Side-chain replacements in a minibinder for a YhcH/YjgK/YiaL family protein

The target is a YhcH/YjgK/YiaL family protein from Bacillota: MIFSNIETGEAIEKKYTEPVVRAIRYLQEHQHEFALMETGIYPIEGDDFFVQVFDVTTRDKEEARPEVHRKYVELHYSVEGKERIGFAVDLGKNTVTETLLETKDAIFYAEVNREVELVLEPGDYAIFFPEDVHRPIWEHGGRAAIRRVVIKINEAIL

The starting design is a 79-residue minibinder: MYKFKDKKIEKSFKDFLKNEYGLPAKIISEIMKYLKKTAEYYKEQFPDATEEEILIVLQAIAEKLGRAAELALKEYKAQ

Predicted starting complex, target first:
Amino acid sequence: MIFSNIETGEAIEKKYTEPVVRAIRYLQEHQHEFALMETGIYPIEGDDFFVQVFDVTTRDKEEARPEVHRKYVELHYSVEGKERIGFAVDLGKNTVTETLLETKDAIFYAEVNREVELVLEPGDYAIFFPEDVHRPIWEHGGRAAIRRVVIKINEAIL
Amino acid sequence: MYKFKDKKIEKSFKDFLKNEYGLPAKIISEIMKYLKKTAEYYKEQFPDATEEEILIVLQAIAEKLGRAAELALKEYKAQ
């Protein structure tokens, strides 16, 4: 899991694989466009690398489900509003509540142990790998409409 | 196409855009089309979404688009 901001000035090329660097650079290049984009899915390299722009209402913790993805790395980016995202390392000990791997590339869990809370503000991003449990769309300061971008990277191209 | 389950909700959005931003009917119609498209997409991505969750997003978008359209019309008329 990575939690950072597009304005840190860090040398990301020294830290991450080329596709992860490309996703962060995409955020930096388009940071002033996301607020004006229509909601939808934007393929960049077919289904290997694509961008989702969504408006969504944040949910209470009990409604925000912890999940993992097996095929895709997900970069979550805040465009507008605050999103709380829970994070936990997946040690294979969580109780599965639902498995939708073929339809949504997702496994959902009940309770997760040692969950860390991240609050993404505009400009912040978090990257979740297949071993990272995340609980997205969790409210911070009450239910609110937010705009978020998710970049999906097929792990096969990492 | 997404359809509001209650015609009063659709009318409330139209009235809000007219009363708060003074928008002409043609612009209100275009905004309503976008709100319906957005709601349809929301339901596709989150099949378990409540109508309340969708309406909170639609209200936020209506406020942004309404204000932007109001400012654009004022600038156009001032030329």

Every structure and binding outcome described here is computed, not measured.

The first trial is D48P. The binder's Asp48 sits in the loop between helices 2 and 3 and forms a salt bridge with the target's Arg59. With D48P, the binder is expected to bind far less tightly, so the starting design stays. The variant cannot be placed on the target with confidence. Proline removes the negative charge and restricts the loop's backbone, and either change could be responsible.

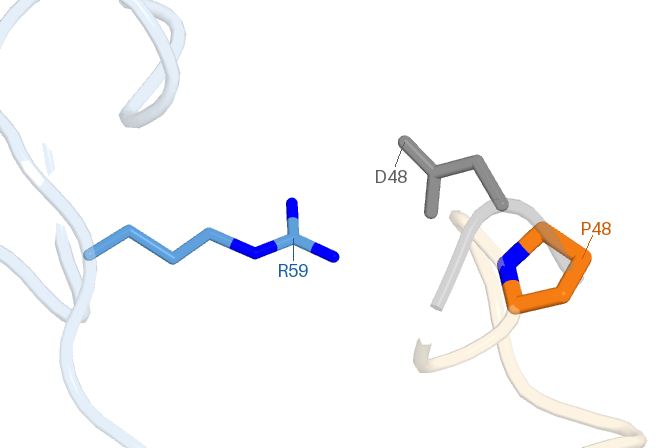
D48P is laid onto the earlier design's pose, with the old side chain in gray, the new one in orange and the target's Arg59 in blue. Only one of the repeated predictions is pictured each time, with dashes for its possible hydrogen bonds; the text counts only contacts that most of the models share.

The second trial, F46Q, changes the same loop, where the binder's Phe46 rests against the target's Val56 and Ile137. This variant is predicted to hold the target more tightly, and F46Q is carried forward. Gln46 lies against the target's Arg59 instead, and the binder's Ile56 gains a contact with the target's Ala145. A flexible, polar side chain may suit the neighborhood of an arginine better than a phenyl ring does.

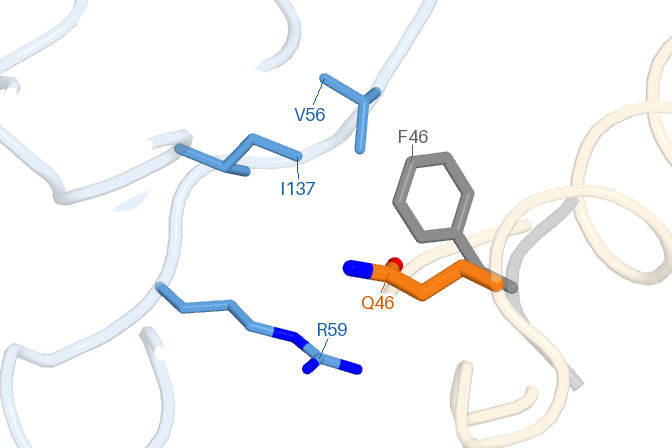
F46Q is shown with the target's Val56, Arg59 and Ile137.

The third trial is Y41F. Tyr41, on the binder's helix 2, lies over the target's Thr39, Gly40 and Phe54. In the predictions, Y41F outperforms the best design so far, and it is kept alongside F46Q. Phe41 retains those neighbors and adds the target's Ile41, although the binder's Ile56 loses touch with Ala145. This patch probably favors a plain aromatic ring, which can settle in without the cost of burying a hydroxyl group.

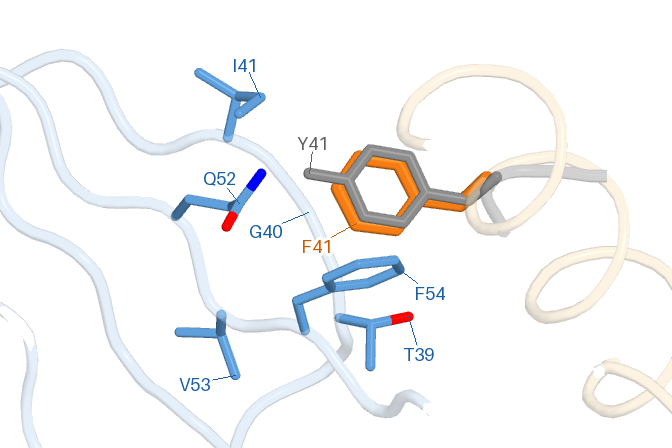
Y41F is shown with target residues including Thr39, Gly40, Ile41 and Phe54.

The fourth trial is Q46R. In the best design so far, the binder's Gln46 both touches the target's Arg59 and hydrogen bonds to it. With Q46R, binding is expected to be much weaker, and Gln46 stays. No reliable bound arrangement emerges, so the new contacts are unknown. A likely cause is repulsion between the added positive charge and Arg59, which the neutral glutamine can approach freely.

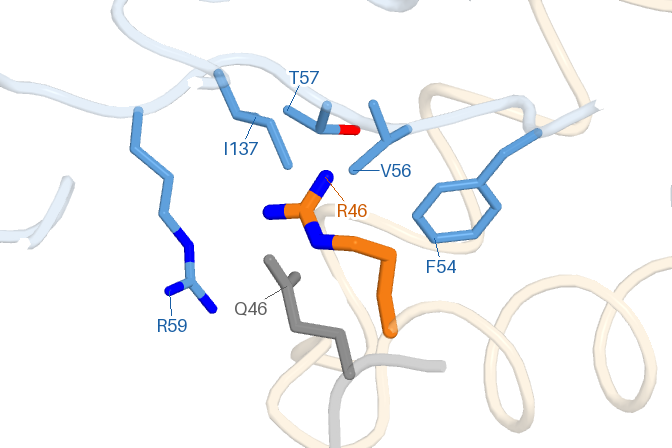
Q46R is overlaid on the earlier design's pose, near target residues including Val56, Arg59 and Ile137.

The fifth trial, V57I, moves to the binder's helix 3, where Val57 sits against the target's Asp55 and Val56. The modelled binding is looser, so valine is retained. Ile57 keeps those contacts and reaches the target's Ala145, but the hydrogen bond from the binder's Gln46 to the target's Arg59 is lost. The extra bulk may nudge the helix and its adjoining loop, though the contacts do not settle the cause.

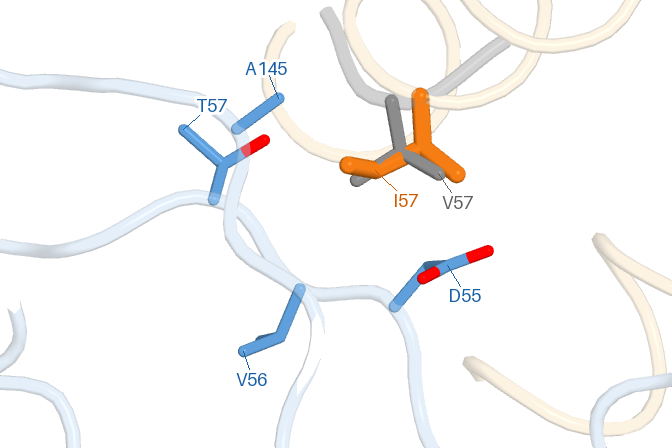
V57I is shown with the target's Asp55, Val56, Thr57 and Ala145.

The sixth trial is F41T. The binder's Phe41 covers the target's Thr39, Gly40, Ile41 and Phe54. Set against the best design so far, F41T is predicted to fall far short, and it is dropped. The variant has no dependable position on the target. Threonine is presumably too short and polar to cover the surface that the ring spans, and its branched side chain is less favorable in a helix.

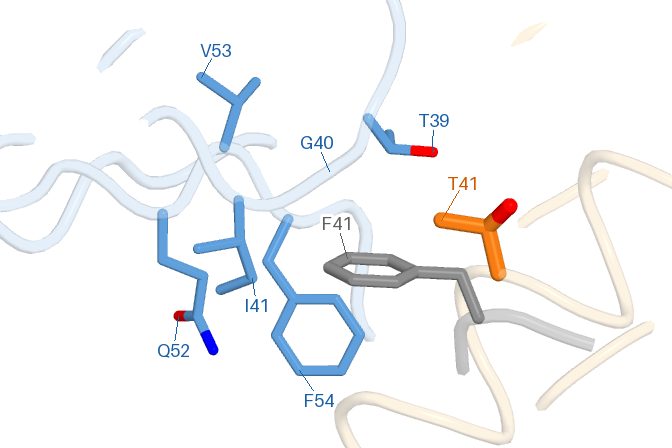
F41T is overlaid on the earlier design's pose, near target residues including Thr39, Gly40, Ile41 and Phe54.

The seventh trial, F41W, puts a larger ring in place of the same phenylalanine, over the target's Thr39, Gly40, Ile41 and Phe54. With F41W, the binder is expected to bind less tightly, and Phe41 stays. Trp41 touches the same residues, but the binder's Gln45 and Gln46 lose their respective hydrogen bonds to the target's Gln52 and Arg59. The indole seems to fit only at the expense of nearby polar contacts.

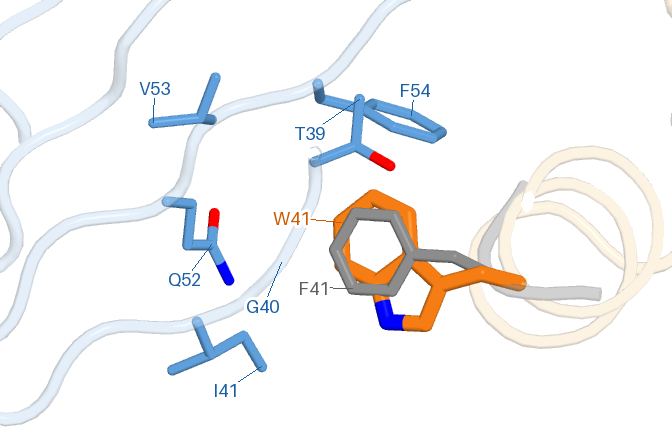
F41W is shown with target residues including Thr39, Gly40, Ile41, Gln52 and Phe54.

The eighth trial is Y42P. Tyr42, on the binder's helix 2, leans on the target's Phe54 and Val56 and hydrogen bonds to the backbone of its Thr57. The prediction is for much looser binding, and the replacement is set aside. No convincing complex is obtained. Proline lacks both the ring and the hydroxyl, and it probably also distorts the helix, since its backbone nitrogen cannot donate a hydrogen bond.

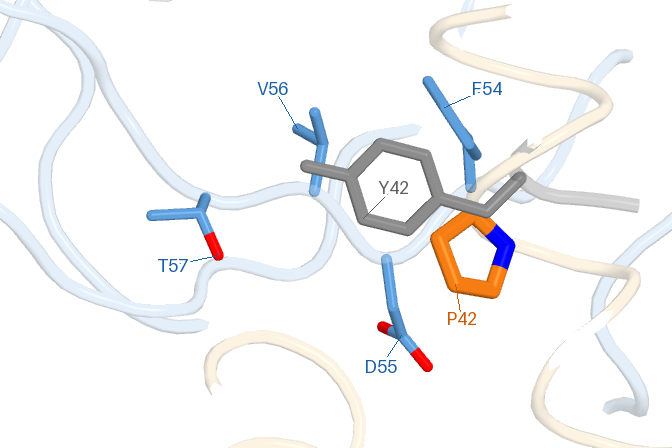
Y42P is overlaid on the earlier design's pose beside the target's Phe54, Asp55, Val56 and Thr57.

The ninth trial is I61R. Ile61, on the binder's helix 3, only grazes the target's Asp55. In computed binding, I61R surpasses the best design so far, and it joins F46Q+Y41F. Arg61 hydrogen bonds to the backbone of the target's Ala35. Elsewhere, the binder's Phe41, Ile56 and Lys64 gain packing against the target's Gln52, Ala145 and Glu80, respectively. The long side chain appears to supply a polar anchor that isoleucine cannot, and this, with the wider packing, seems to outweigh sitting near the like charge of the target's Arg147.

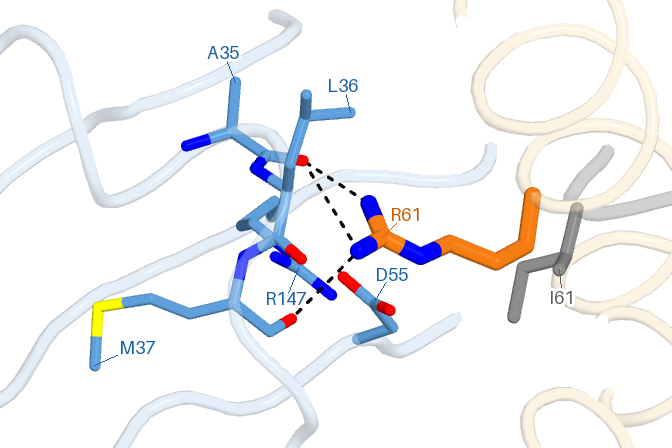
I61R is shown with the target's Ala35, Leu36, Met37, Asp55 and Arg147.

The tenth trial makes V57I again, now with Arg61 in the binder. Val57 still rests on the target's Asp55 and Val56. With V57I, the binder is expected to bind about as tightly, and valine stays. Ile57 adds contacts with the target's Thr57 and Ala145, while the binder's Gln46 loses both its hydrogen bond and its packing with Arg59. Gains and losses may cancel here. The difference from the fifth trial suggests that the cost of this replacement depends on the rest of the binder.

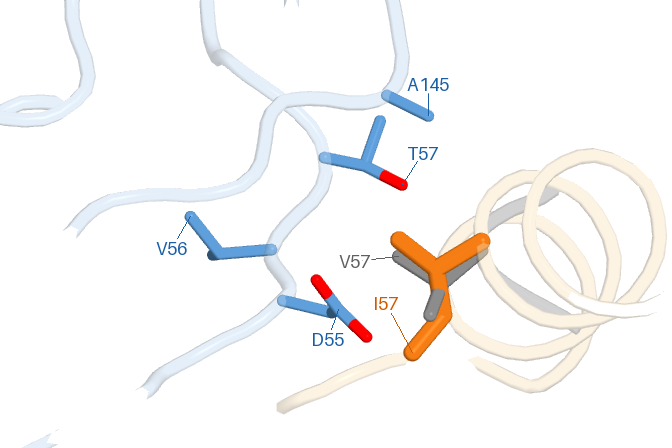
V57I is shown beside the target's Asp55, Val56, Thr57 and Ala145.

The eleventh trial is K37L. Lys37, on the binder's helix 2, forms a salt bridge with the target's Glu38. Predicted binding is much like that of the best design so far, which keeps its lysine. Leu37 only brushes the target's Glu38 and Thr39. The salt bridge apparently adds little, as is common for charge pairs that compete with surrounding water.

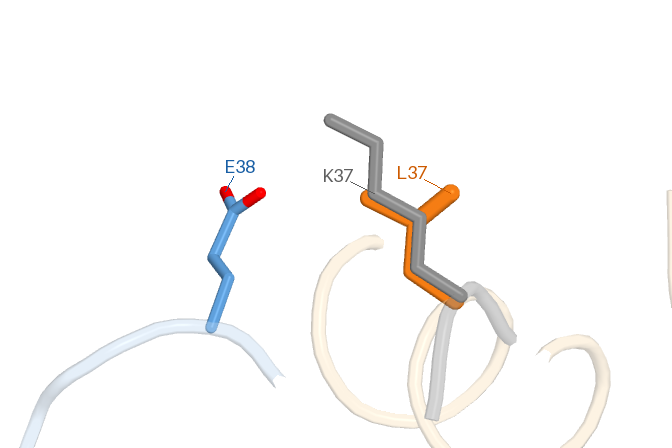
K37L is shown with the target's Glu38.

The twelfth trial is E44L. Glu44, also on the binder's helix 2, makes no consistent contact with the target. The variant roughly matches the best design so far in the predictions and is not adopted. Leu44 finds no lasting partner either, which probably explains why exchanging a charge for a hydrophobic group matters so little.

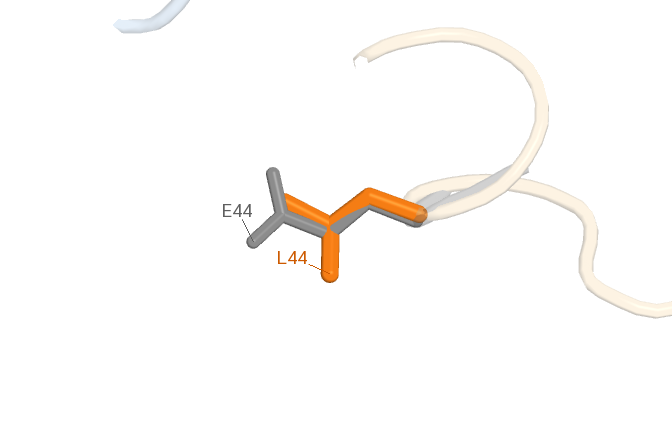
E44L is shown with no target residue close enough to be drawn.

The thirteenth trial is I56T. Ile56, on the binder's helix 3, sits against the target's Thr57 and Ala145. With I56T, binding is expected to be about as tight, and Ile56 stays. The smaller threonine hardly reaches either residue, so close packing at this position seems dispensable.

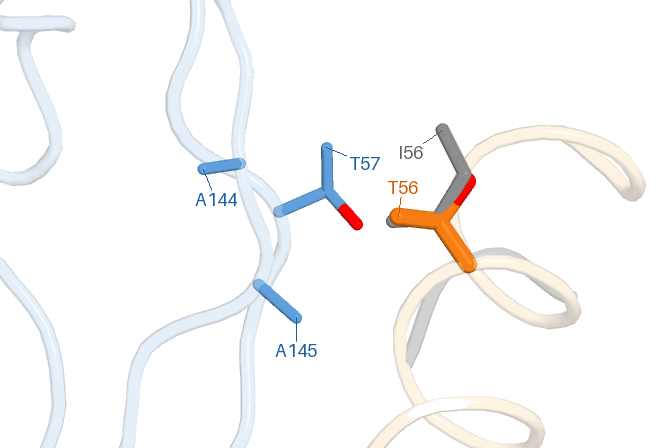
I56T is shown with the target's Thr57, Ala144 and Ala145.

The fourteenth trial is A68I. Ala68, farther along the binder's helix 3, touches the target's Leu36. The variant is modelled as binding much like the best design so far, and alanine is retained. Ile68 meets the same leucine and gains no other partner. There appears to be room for a larger hydrophobic side chain, but little benefit from one.

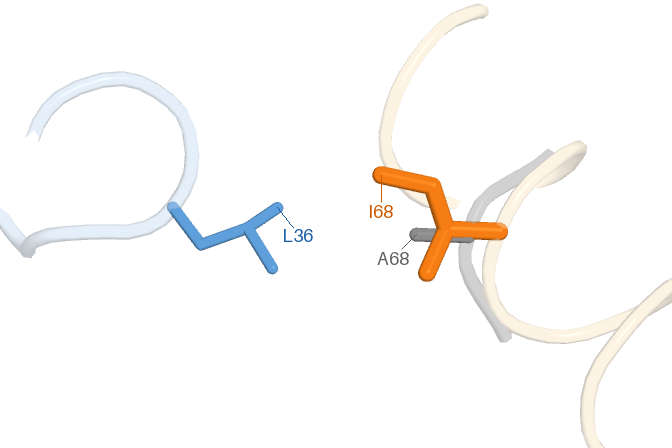
A68I is shown with the target's Leu36.

The fifteenth trial is E53Q. Glu53, on the binder's helix 3, lies against the target's Thr57, makes a backbone hydrogen bond to it, and forms salt bridges with the target's Arg59 and Arg143. In predicted binding, E53Q stands about level with the best design so far, so Glu53 stays. Gln53 preserves the interactions with Thr57 but not the salt bridges. Arg59 also loses its packing with the binder's Gln46 and its salt bridge with the binder's Asp48. These charge pairs therefore seem expendable, which suggests that the large effect of D48P owes more to proline's backbone than to the missing charge.

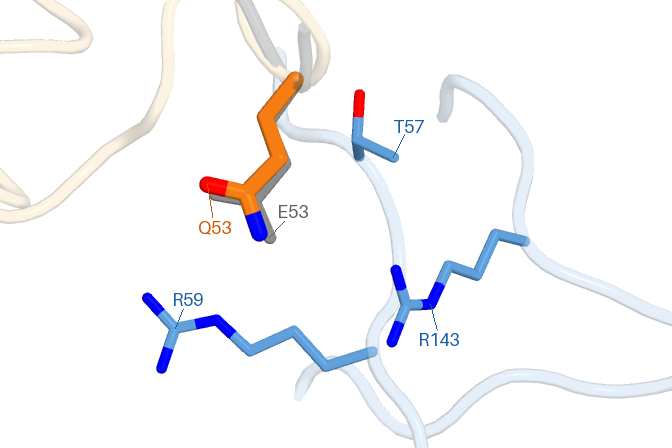
E53Q is shown with the target's Thr57, Arg59 and Arg143.

The sixteenth trial is T38Y. Thr38, on the binder's helix 2, rests against the target's Asp55. With T38Y, the binder is expected to bind less tightly, and threonine stays. Tyr38 contacts the target's Glu38 and Thr39 instead. The binder's Tyr34 loses its contact with Glu38, and its Gln46 loses hold of the target's Arg59. The ring is probably too large for the threonine's space and displaces its neighbors as it turns elsewhere.

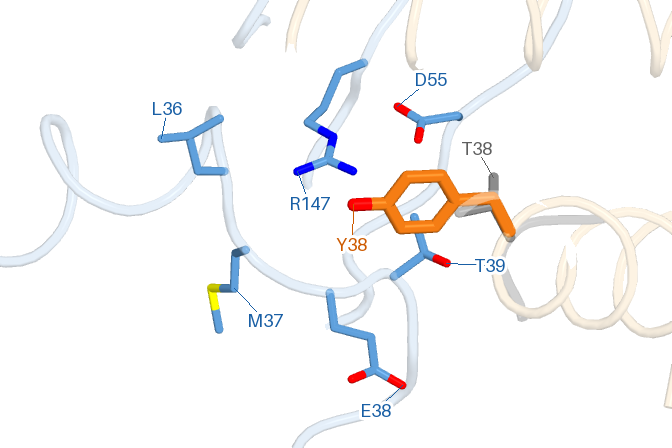
T38Y is shown with target residues including Glu38, Thr39 and Asp55.

The seventeenth trial is Y42W. The binder's Tyr42 lies on the target's Phe54 and Val56 and hydrogen bonds to the backbone of its Thr57. The computed binding is looser, and tyrosine is retained. Trp42 touches those same residues but lacks the hydrogen bond. The binder's Val57 gains contact with the target's Ala145, yet its Phe41 loses contact with the target's Gln52, and its Gln45 and Gln46 lose their hydrogen bonds. Tyrosine likely offers a combination that tryptophan cannot: a ring that fits and a hydroxyl placed to reach the target's backbone.

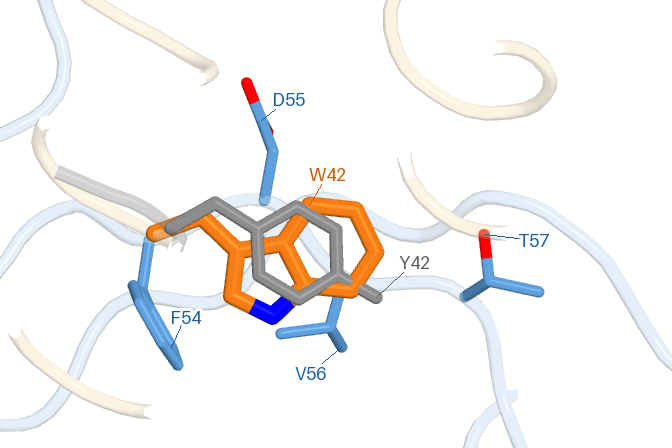
Y42W is shown with the target's Phe54, Asp55, Val56 and Thr57.

The eighteenth trial is F41P. The binder's Phe41 now spans the target's Thr39, Gly40, Ile41, Gln52 and Phe54. F41P is predicted to underperform the best design so far by a wide margin, and it is dropped. Pro41 has no consistent contact with the target, and the binder shifts position. Its Tyr34 and Lys37 lose their interactions with the target's Glu38, and its Tyr42 comes off Phe54. Loss of the ring and disruption of helix 2 probably both contribute.

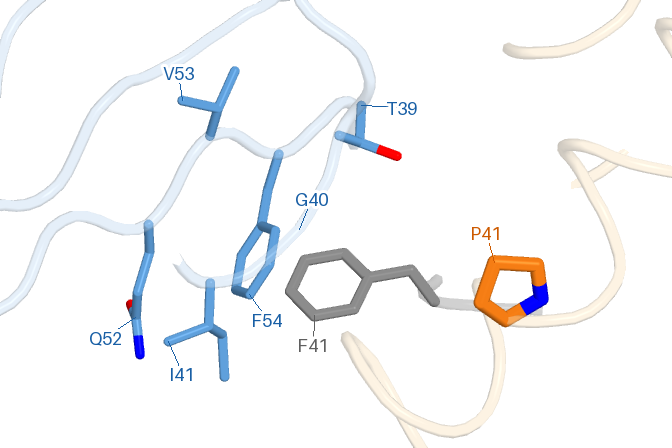
F41P is shown with target residues including Thr39, Gly40, Ile41, Gln52 and Phe54.

The best design overall carries Y41F+F46Q+I61R. Its interface is modelled with confidence, and it is predicted to bind far better than the starting design.

Its sequence is: MYKFKDKKIEKSFKDFLKNEYGLPAKIISEIMKYLKKTAEFYKEQQPDATEEEILIVLQARAEKLGRAAELALKEYKAQ

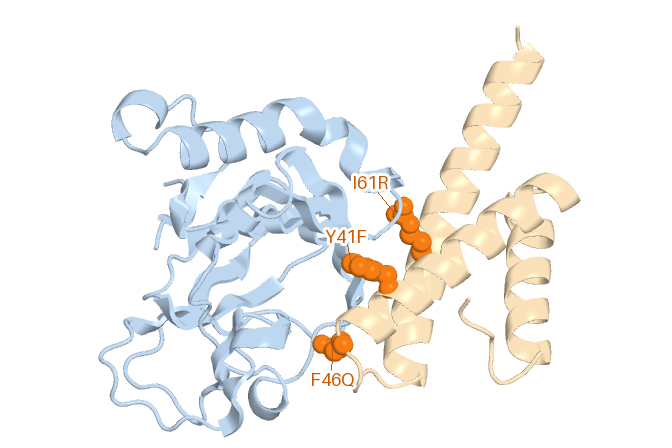
The whole final complex is shown with the target in pale blue, the binder in pale orange and the side chains that differ from the start as orange spheres.

The predictions favor a binder built around neighboring aromatic residues on helix 2. Binder position 41 does best with phenylalanine, lying across the target's Thr39, Gly40, Ile41, Gln52 and Phe54. Tyrosine and tryptophan fare worse there, and threonine and proline far worse. Binder position 42 does best with tyrosine, which covers the target's Phe54 and Val56 while hydrogen bonding to the backbone of its Thr57. Around this core, the favored binder residues are a neutral, polar glutamine at 46 beside the target's Arg59, an arginine at 61 reaching the backbone of the target's Ala35, and a compact threonine at 38. Valine is enough at 57, where isoleucine is either neutral or harmful.

Binder positions 37, 44, 53, 56 and 68 each tolerate the one replacement tried, with no predicted gain, and the salt bridges from 37 and 53 appear to matter less than the aromatic fit. The predictions argue against proline at binder positions 41, 42 and 48, arginine at 46 next to the target's Arg59, and bulkier rings at 38, 41 and 42, all of which come with lost hydrogen bonds nearby in the case of the rings and a lost or shifted bound position otherwise.